The target is a G domain-containing protein from Nanoarchaeota, possibly a single domain of it: MEKERKGTGRSIKLIEKSGDILISIIGIENSGKSYFLRKFTNANVEVSEIPFSTQEPAIGTIFYNGVYYQFVEIPSTFKRVYRTILSSSDFYILILDTRKDLKEQIDRVNDFCRGIVEFSLDEGNRNYLIIYNKYDDFKDTKIEELLEKIIENKDLIRVFPWNSNHAVILKKGSKIKDFIEKANKKLMEAFKYAKVTRNQKVLKAGLEFELSDLDIVEIKTKF

The site combines strands and loops with a neighbouring helix. The starting binder is this nanobody: QVQLQESGGGLVQAGGSLRLSCAASGTSIKYQQMGWYRQAPGKQREWVAGINSAGNSRYADFVKGRFTISRDNAKNTVFLQMNSLKPEDTAVYYCNRPFGPNLQTNDPWGKGTQVTVSS

Backbone model:
């Protein structure tokens, strides 16, 4: 007898990466995940007219410094289907409840996250940050600094098209050709040169020119 | 809640200079990108200049080197130095967090500061 995974499958298929960076928020029940999401993002825990039959992940978004950050709260029921969200995430935030045993919380979370991400109190990792809920409304959390740490930890750069507030996210070391491929690869065939604004100077650049974080780029075409 | 206060406008003769200020509260601009915009009577609001958190700036074509956008993160303030002013620069000037031609923003627009350039 096969089992239908309708609610589980529907939740998984409906949670797609819609931003530039997908971040899973993980923690045990009552660790403060939903509060964090509502405080720092535009989270819409919807006043839906139809309640879902099972818990579903909550989603919040921040647009900051050219980047859309999509946060997904992982329900503390730790259903196996939620592991597909973890696998799709670019970064992880673990929220720990400081009123409870920290080691036990980490062990429970790591059991669920096995094979995807492993949290440690003793060593940092480029893929996650740990936030301690001290029941003080996260007063010491500076969301902008957290978002900048994500960019740094993932070795990303934010390169702005001249006509957009939305950055193209590239790996550190990326070149003009990589920018064109991601932003509008049709411009490659018509490429003449690029104007790169960096340190308040405008540079003329070819396809192999290496980009830096927060560069502004204008692609000049043959026509 | 983010609040942006524009100041520094006034009446000036053509060829003159003004320096506009945009004081921010409710957020730190240290990591923010910011822009200046203007709206003349009967016209749509248009982008003037933008600056990102690294200090890289960009300008609308009509600026033609006359204006300079800058930031002072310690004062939580963004500036627009306007030189060689022309009567067509007459407008209410606004700041906001978009830094380019796209006017989409989640922040409310302030009251702006009036710049009037007489011939």
């Amino acid at each position: 007898m096969e089992k239908e995974r309708k609610g589980t499958g529907r939740s998984i298929k409906l949670i797609e990466k819609s931003g530039d960076i997908l971040i899973s928020i993980i923690g045990i029940e009552n660790s403060g995940k939903s509060y964090f999401l509502r405080k720092f993002t535009n989270a819409n825990v919807e006043v839906s007219e139809i309640p879902f039959s099972t818990q579903e992940p909550a989603i919040g978004t921040i647009f900051y410094n050219g980047v859309y950050y999509q946060f997904v709260e992982i329900p503390s029921t730790f259903k196996r289907v939620y592991r597909t969200i973890l696998s799709s995430s670019d970064f992880y935030i673990l929220i720990l409840d400081t009123r409870k045993d920290l080691k036990e919380q980490i062990d429970r979370v790591n059991d669920f996250c096995r094979g995807i991400v492993e949290f440690s109190l003793d060593e940092g990792n480029r893929n996650y940050l740990i936030i301690y809920n001290k029941y003080d409304d996260f007063k010491d959390t500076k969301i902008e600094e957290l978002l900048e740490k994500i960019i740094e930890n993932k070795d990303l750069i934010r390169v702005f098209p001249w006509n957009s507030n939305h950055a193209v996210i590239l790996k550190k070391g990326s070149k003009i050709k990589d920018f064109i491929e991601k932003a509008n690869k049709k411009l490659m065939e018509a490429f003449k040169y690029a104007k790169v604004t960096r340190n308040q100077k405008v540079l003329k650049a070819g396809l192999e020119f290496e980009l830096s974080d927060l560069d502004i780029v204008e692609i000049k075409t043959k026509f | 809640q983010v609040q942006l206060q524009e100041s520094g406008g006034g009446l000036v003769q053509a060829g003159g200079s003004l320096r506009l200020s945009c004081a921010a509260s409710g957020t730190s601009i240290k990591y923010q990108q910011m822009g200046w915009y203007r709206q003349a009577p009967g016209k749509q609001r248009e982008w003037v200049a933008g600056i990102n958190s690294a200090g890289n700036s960009r300008y609308a074509d009509f600026v033609k080197g006359r204006f300079t956008i800058s930031r002072d993160n310690a004062k939580n303030t963004v500036f627009l130095q306007m030189n060689s002013l022309k009567p067509e620069d007459t407008a209410v000037y606004y700041c906001n967090r978009p830094f380019g031609p796209n006017l989409q923003t989640n922040d409310p627009w302030g009251k702006g500061t009036q710049v009037t350039v007489s011939s």

Numbering runs sequentially along each chain, not by an antibody scheme. Every structure and binding effect here comes from computation, not experiment. Each mutant alters the template, the best binder so far, and only an improvement replaces it.

Problem: What happens with A54S in CDR2 and P98D in CDR3?

Solution: The mutant is a poorer predicted binder. In the template, A54 rests against target L214 and P98 grazes target N165. The mutant cannot be placed reliably, so neither change can be singled out.

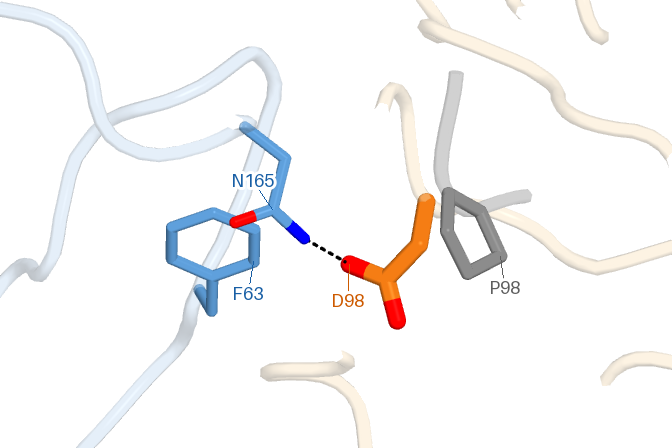
P98D near target F63 and N165, with the old side chain gray, the new one orange and target residues blue. Only one of the repeated predictions is pictured each time, with dashes for its possible hydrogen bonds; the text follows the consensus of the predictions, so the two can differ.

Problem: How does R58H in CDR2 fare with P98Y?

Solution: This is also a poorer predicted binder. R58 hydrogen-bonds to the backbone of target P161, W162 and S164. Histidine may fall short of that loop, though the mutant's position is uncertain.

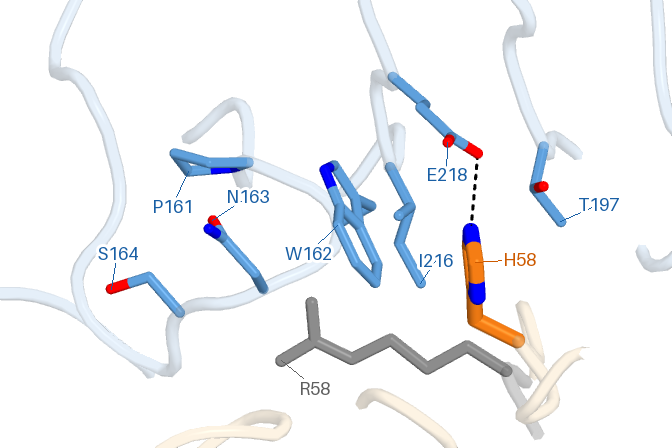
R58H beside target P161, W162, S164 and I216.

Problem: What about Y31W in CDR1 with S57R in CDR2?

Solution: The pair gives a poorer predicted binder. Y31 lies against target Y64, E144, E145 and E148, while S57 skims target T197 and I216. Added bulk may fit badly, but no dependable model shows this.

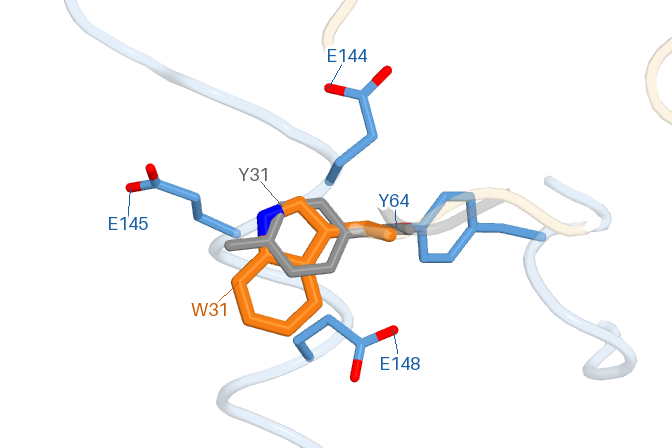
Y31W beside target Y64, E144, E145 and E148.

Problem: What follows from R58L with G100S in CDR3?

Solution: Predicted binding is poorer. Leucine cannot make arginine's side-chain hydrogen bonds, and serine might disturb the backbone bond from G100 to target N165. The new contacts are unresolved.

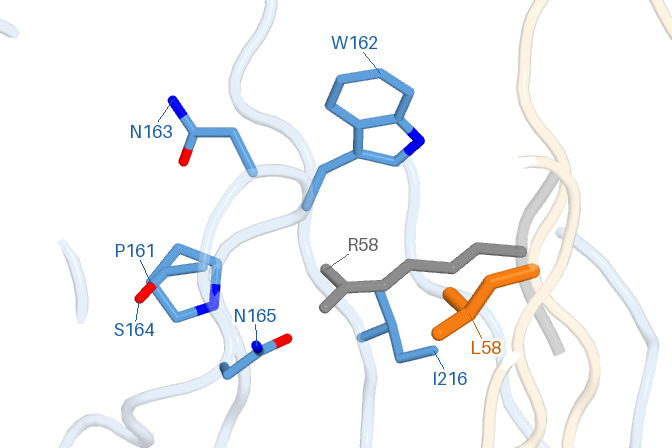
R58L, laid onto the template's pose, near target W162, N165 and I216.

Problem: How do Y31N and the CDR2 change N52S compare with the template?

Solution: They make a poorer predicted binder, with no clear placement. Losing the ring against target Y64 could matter, as could losing the amide that bonds to the backbone of target L214.

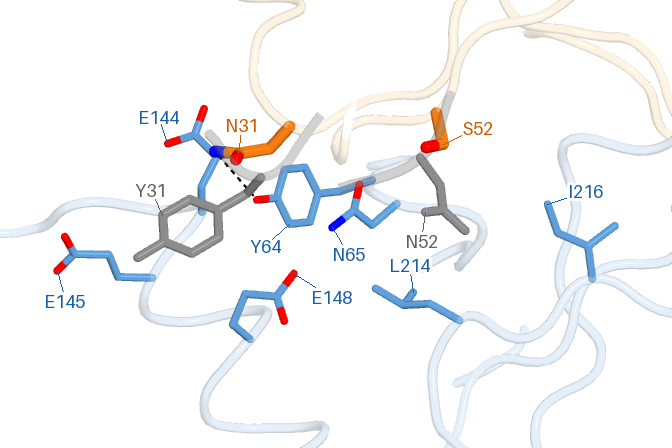
Y31N and N52S with target Y64, N65 and L214.

Problem: What do N56D in CDR2 and F99W in CDR3 do?

Solution: The result is a poorer predicted binder whose pose is uncertain. N56 bonds to the backbone of target N199 and L214, and aspartate would lack its donor group. Tryptophan might also crowd target F160 and I216, where F99 sits.

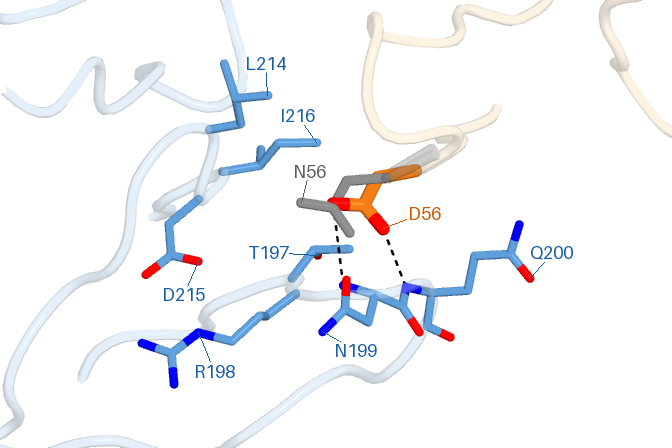
N56D among target T197, R198, N199 and L214.

Problem: What if Y31W, S53G, R58Q and P98S come together?

Solution: This mutant is a poorer predicted binder. It removes the S53 hydroxyl that bonds to target N65 and shortens residue 58, but without a trustworthy pose the cause stays open.

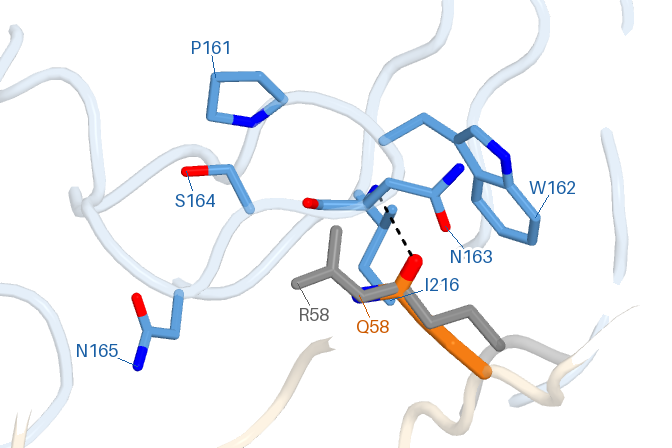
R58Q beside the target's P161–N165 loop and I216.

Problem: How does R58I fare with L103T in CDR3?

Solution: It is a better predicted binder and becomes the template. I58 gives up arginine's hydrogen bonds and lies against target I216, while G100 loses its bond to target N165. Residue 103 makes no lasting contact before or after. A side chain branched near the backbone may suit position 58, but histidine, leucine and glutamine had different partner changes, so this is tentative.

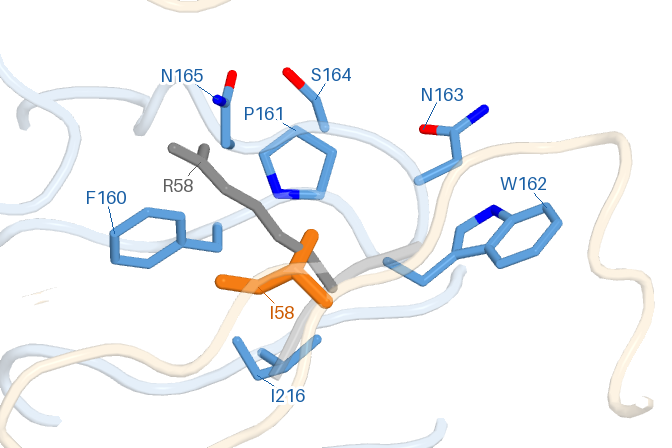
R58I near target F160 and I216, with the old binder laid onto the new pose.

Problem: What comes of Y31R, S57A, P98D and F99L?

Solution: The mutant is a far better predicted binder, and all four changes carry forward. Where proline only grazed target N165, D98 presses against it and forms a hydrogen bond. R31 bonds through its backbone to target N65, whereas Y31 by now only brushed Y64. A57 and L99 make marginal contact. Elsewhere, Q33 gains a backbone bond to target N65 as S53 loses its bond there. D98 plausibly contributes, although P98D did not bring improvement alongside A54S.

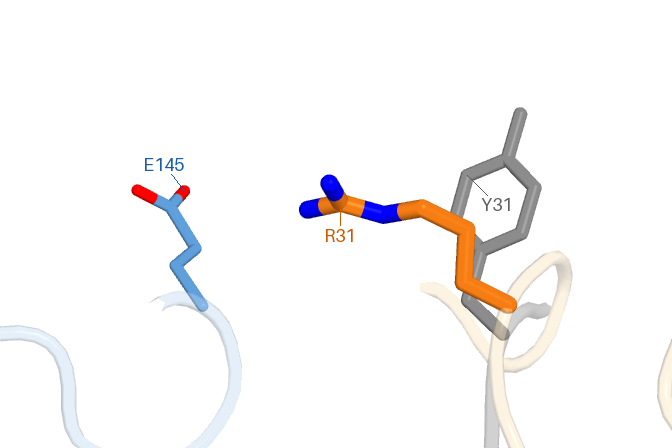
Y31R near target E145.

Problem: What is the effect of S53R, I58V, D98Y and L99N?

Solution: They yield a far poorer predicted binder that finds no definite position. Tyrosine replaces the carboxylate bonded to target N165, and valine trims a side chain touching target F160, N163, S164 and I216. Either could be costly, as could the other changes.

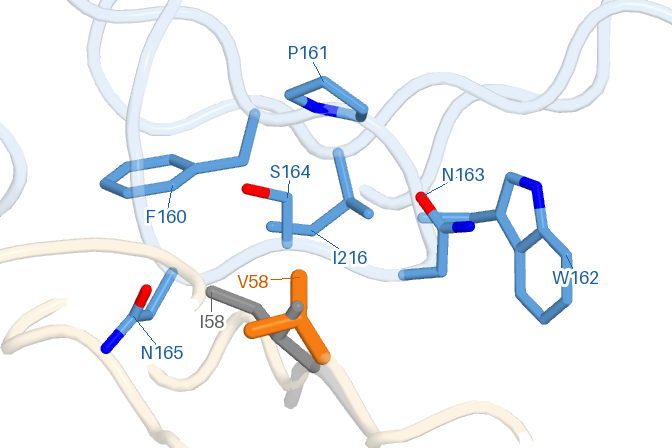
I58V, laid onto the template's pose, near target F160, S164 and I216.

Problem: How about R31T, S53V, G55A and T103E?

Solution: This is a far poorer predicted binder. The backbone bond of residue 31 moves from target N65 to Y64, A55 settles against target Q200, V53 stays marginal and E103 makes no stable contact. These modest differences do not explain the large drop.

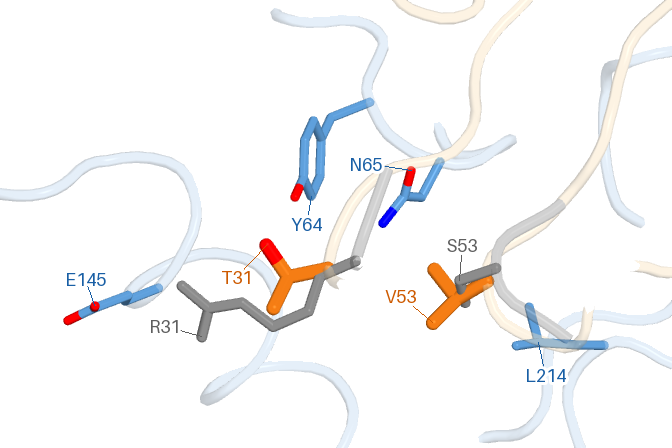
R31T and S53V with target Y64, N65, E145 and L214.

Problem: What happens with N52W and the CDR3 change T105S?

Solution: Predicted binding is far poorer. N52 nestles against target L214 and bonds to its backbone, whereas T105 has no regular partner. The bulky tryptophan is therefore the likelier cause, though the mutant's pose is unresolved.

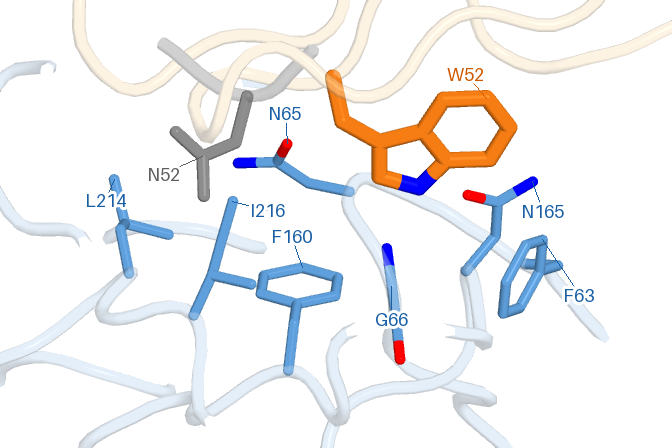
N52W among target N65, F160, L214 and I216.

Problem: What do G100I and T103A do?

Solution: Together they make a far poorer predicted binder. Residue 100 still brushes target F63 and residue 103 stays unengaged, but D98 loses its hold on target N165. Replacing a flexible glycine may reshape CDR3.

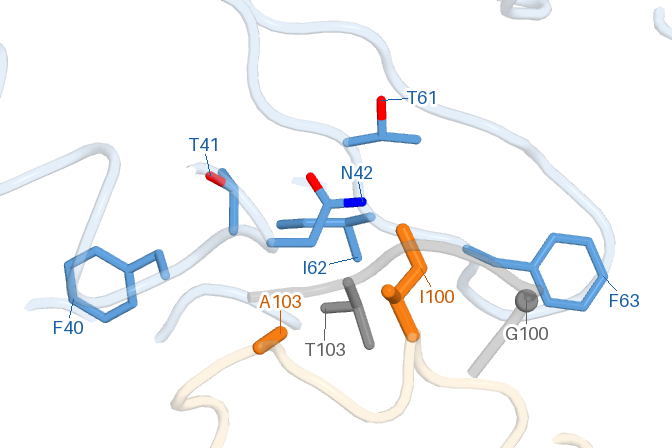
G100I and T103A near target F40, N42 and F63, with the old binder laid onto the new pose.

Problem: How does Q32N in CDR1 fare with I58T?

Solution: The mutant is a better predicted binder and the new template. T58 sits against target W162, S164 and I216 and bonds to the S164 backbone, while residue 32 still only skims target Y64 and N65. Binder Y59 gains a backbone bond with target W162, and binder L99 and Q104 now meet target Y64 and F40, respectively. Threonine may help by keeping isoleucine's branching while adding a hydroxyl.

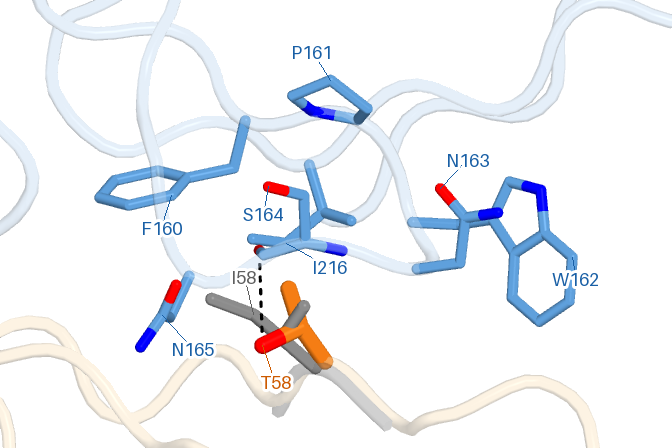
I58T beside target W162, S164 and I216.

Problem: What follows from D98L and N102S in CDR3?

Solution: The outcome is a far poorer predicted binder. L98 scarcely reaches target N165, and residue 102 trades contact with target N42 for a backbone bond to N165. The binder shifts: L99 and G100 also gain backbone bonds to N165, but Q33 loses its grip on target F160 and N165, and W47 leaves target N163. These new bonds apparently cannot replace the earlier arrangement.

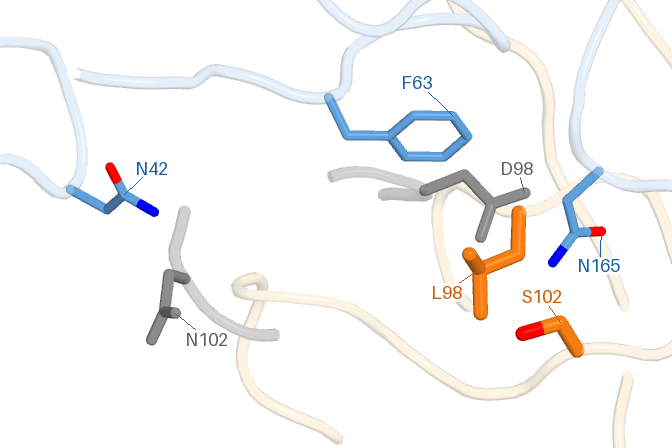
D98L and N102S with target N42, F63 and N165.

The best design is the Q32N, I58T mutant, a far better predicted binder than the start. Overall it carries Y31R, Q32N, S57A, R58T, P98D, F99L and L103T: QVQLQESGGGLVQAGGSLRLSCAASGTSIKRNQMGWYRQAPGKQREWVAGINSAGNATYADFVKGRFTISRDNAKNTVFLQMNSLKPEDTAVYYCNRDLGPNTQTNDPWGKGTQVTVSS

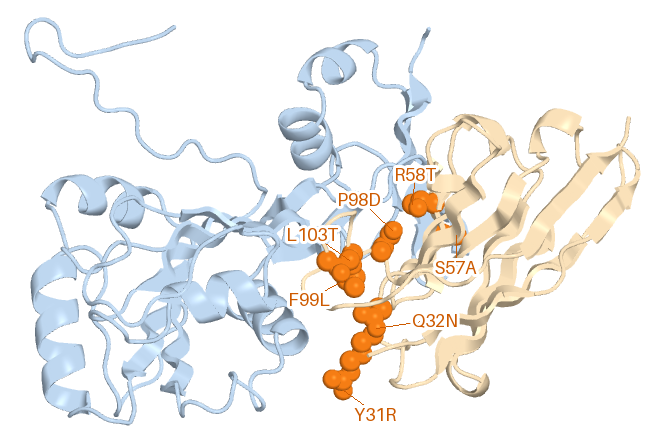
The final complex, with the target pale blue, the binder pale orange and changed side chains as orange spheres.

The predictions favor compact polar side chains that hydrogen-bond to this target's loops while fitting closely against them. On the binder, that means threonine at 58 for target S164, aspartate at 98 for target N165, glutamine at 33 between target N65 and N165, and asparagines at 52 and 56 for the backbone around target L214. Around these, binder W47 covers target N163–N165, L99 offers a nonpolar surface to target Y64, Q104 meets target F40 and I143, and R97 forms a salt bridge with target E144.

The predictions disfavor mutants with bulk at binder position 52, a negative charge at 56, leucine or tyrosine at 98, or serine or isoleucine in place of G100. Because no change was tried alone, each of these preferences remains an inference.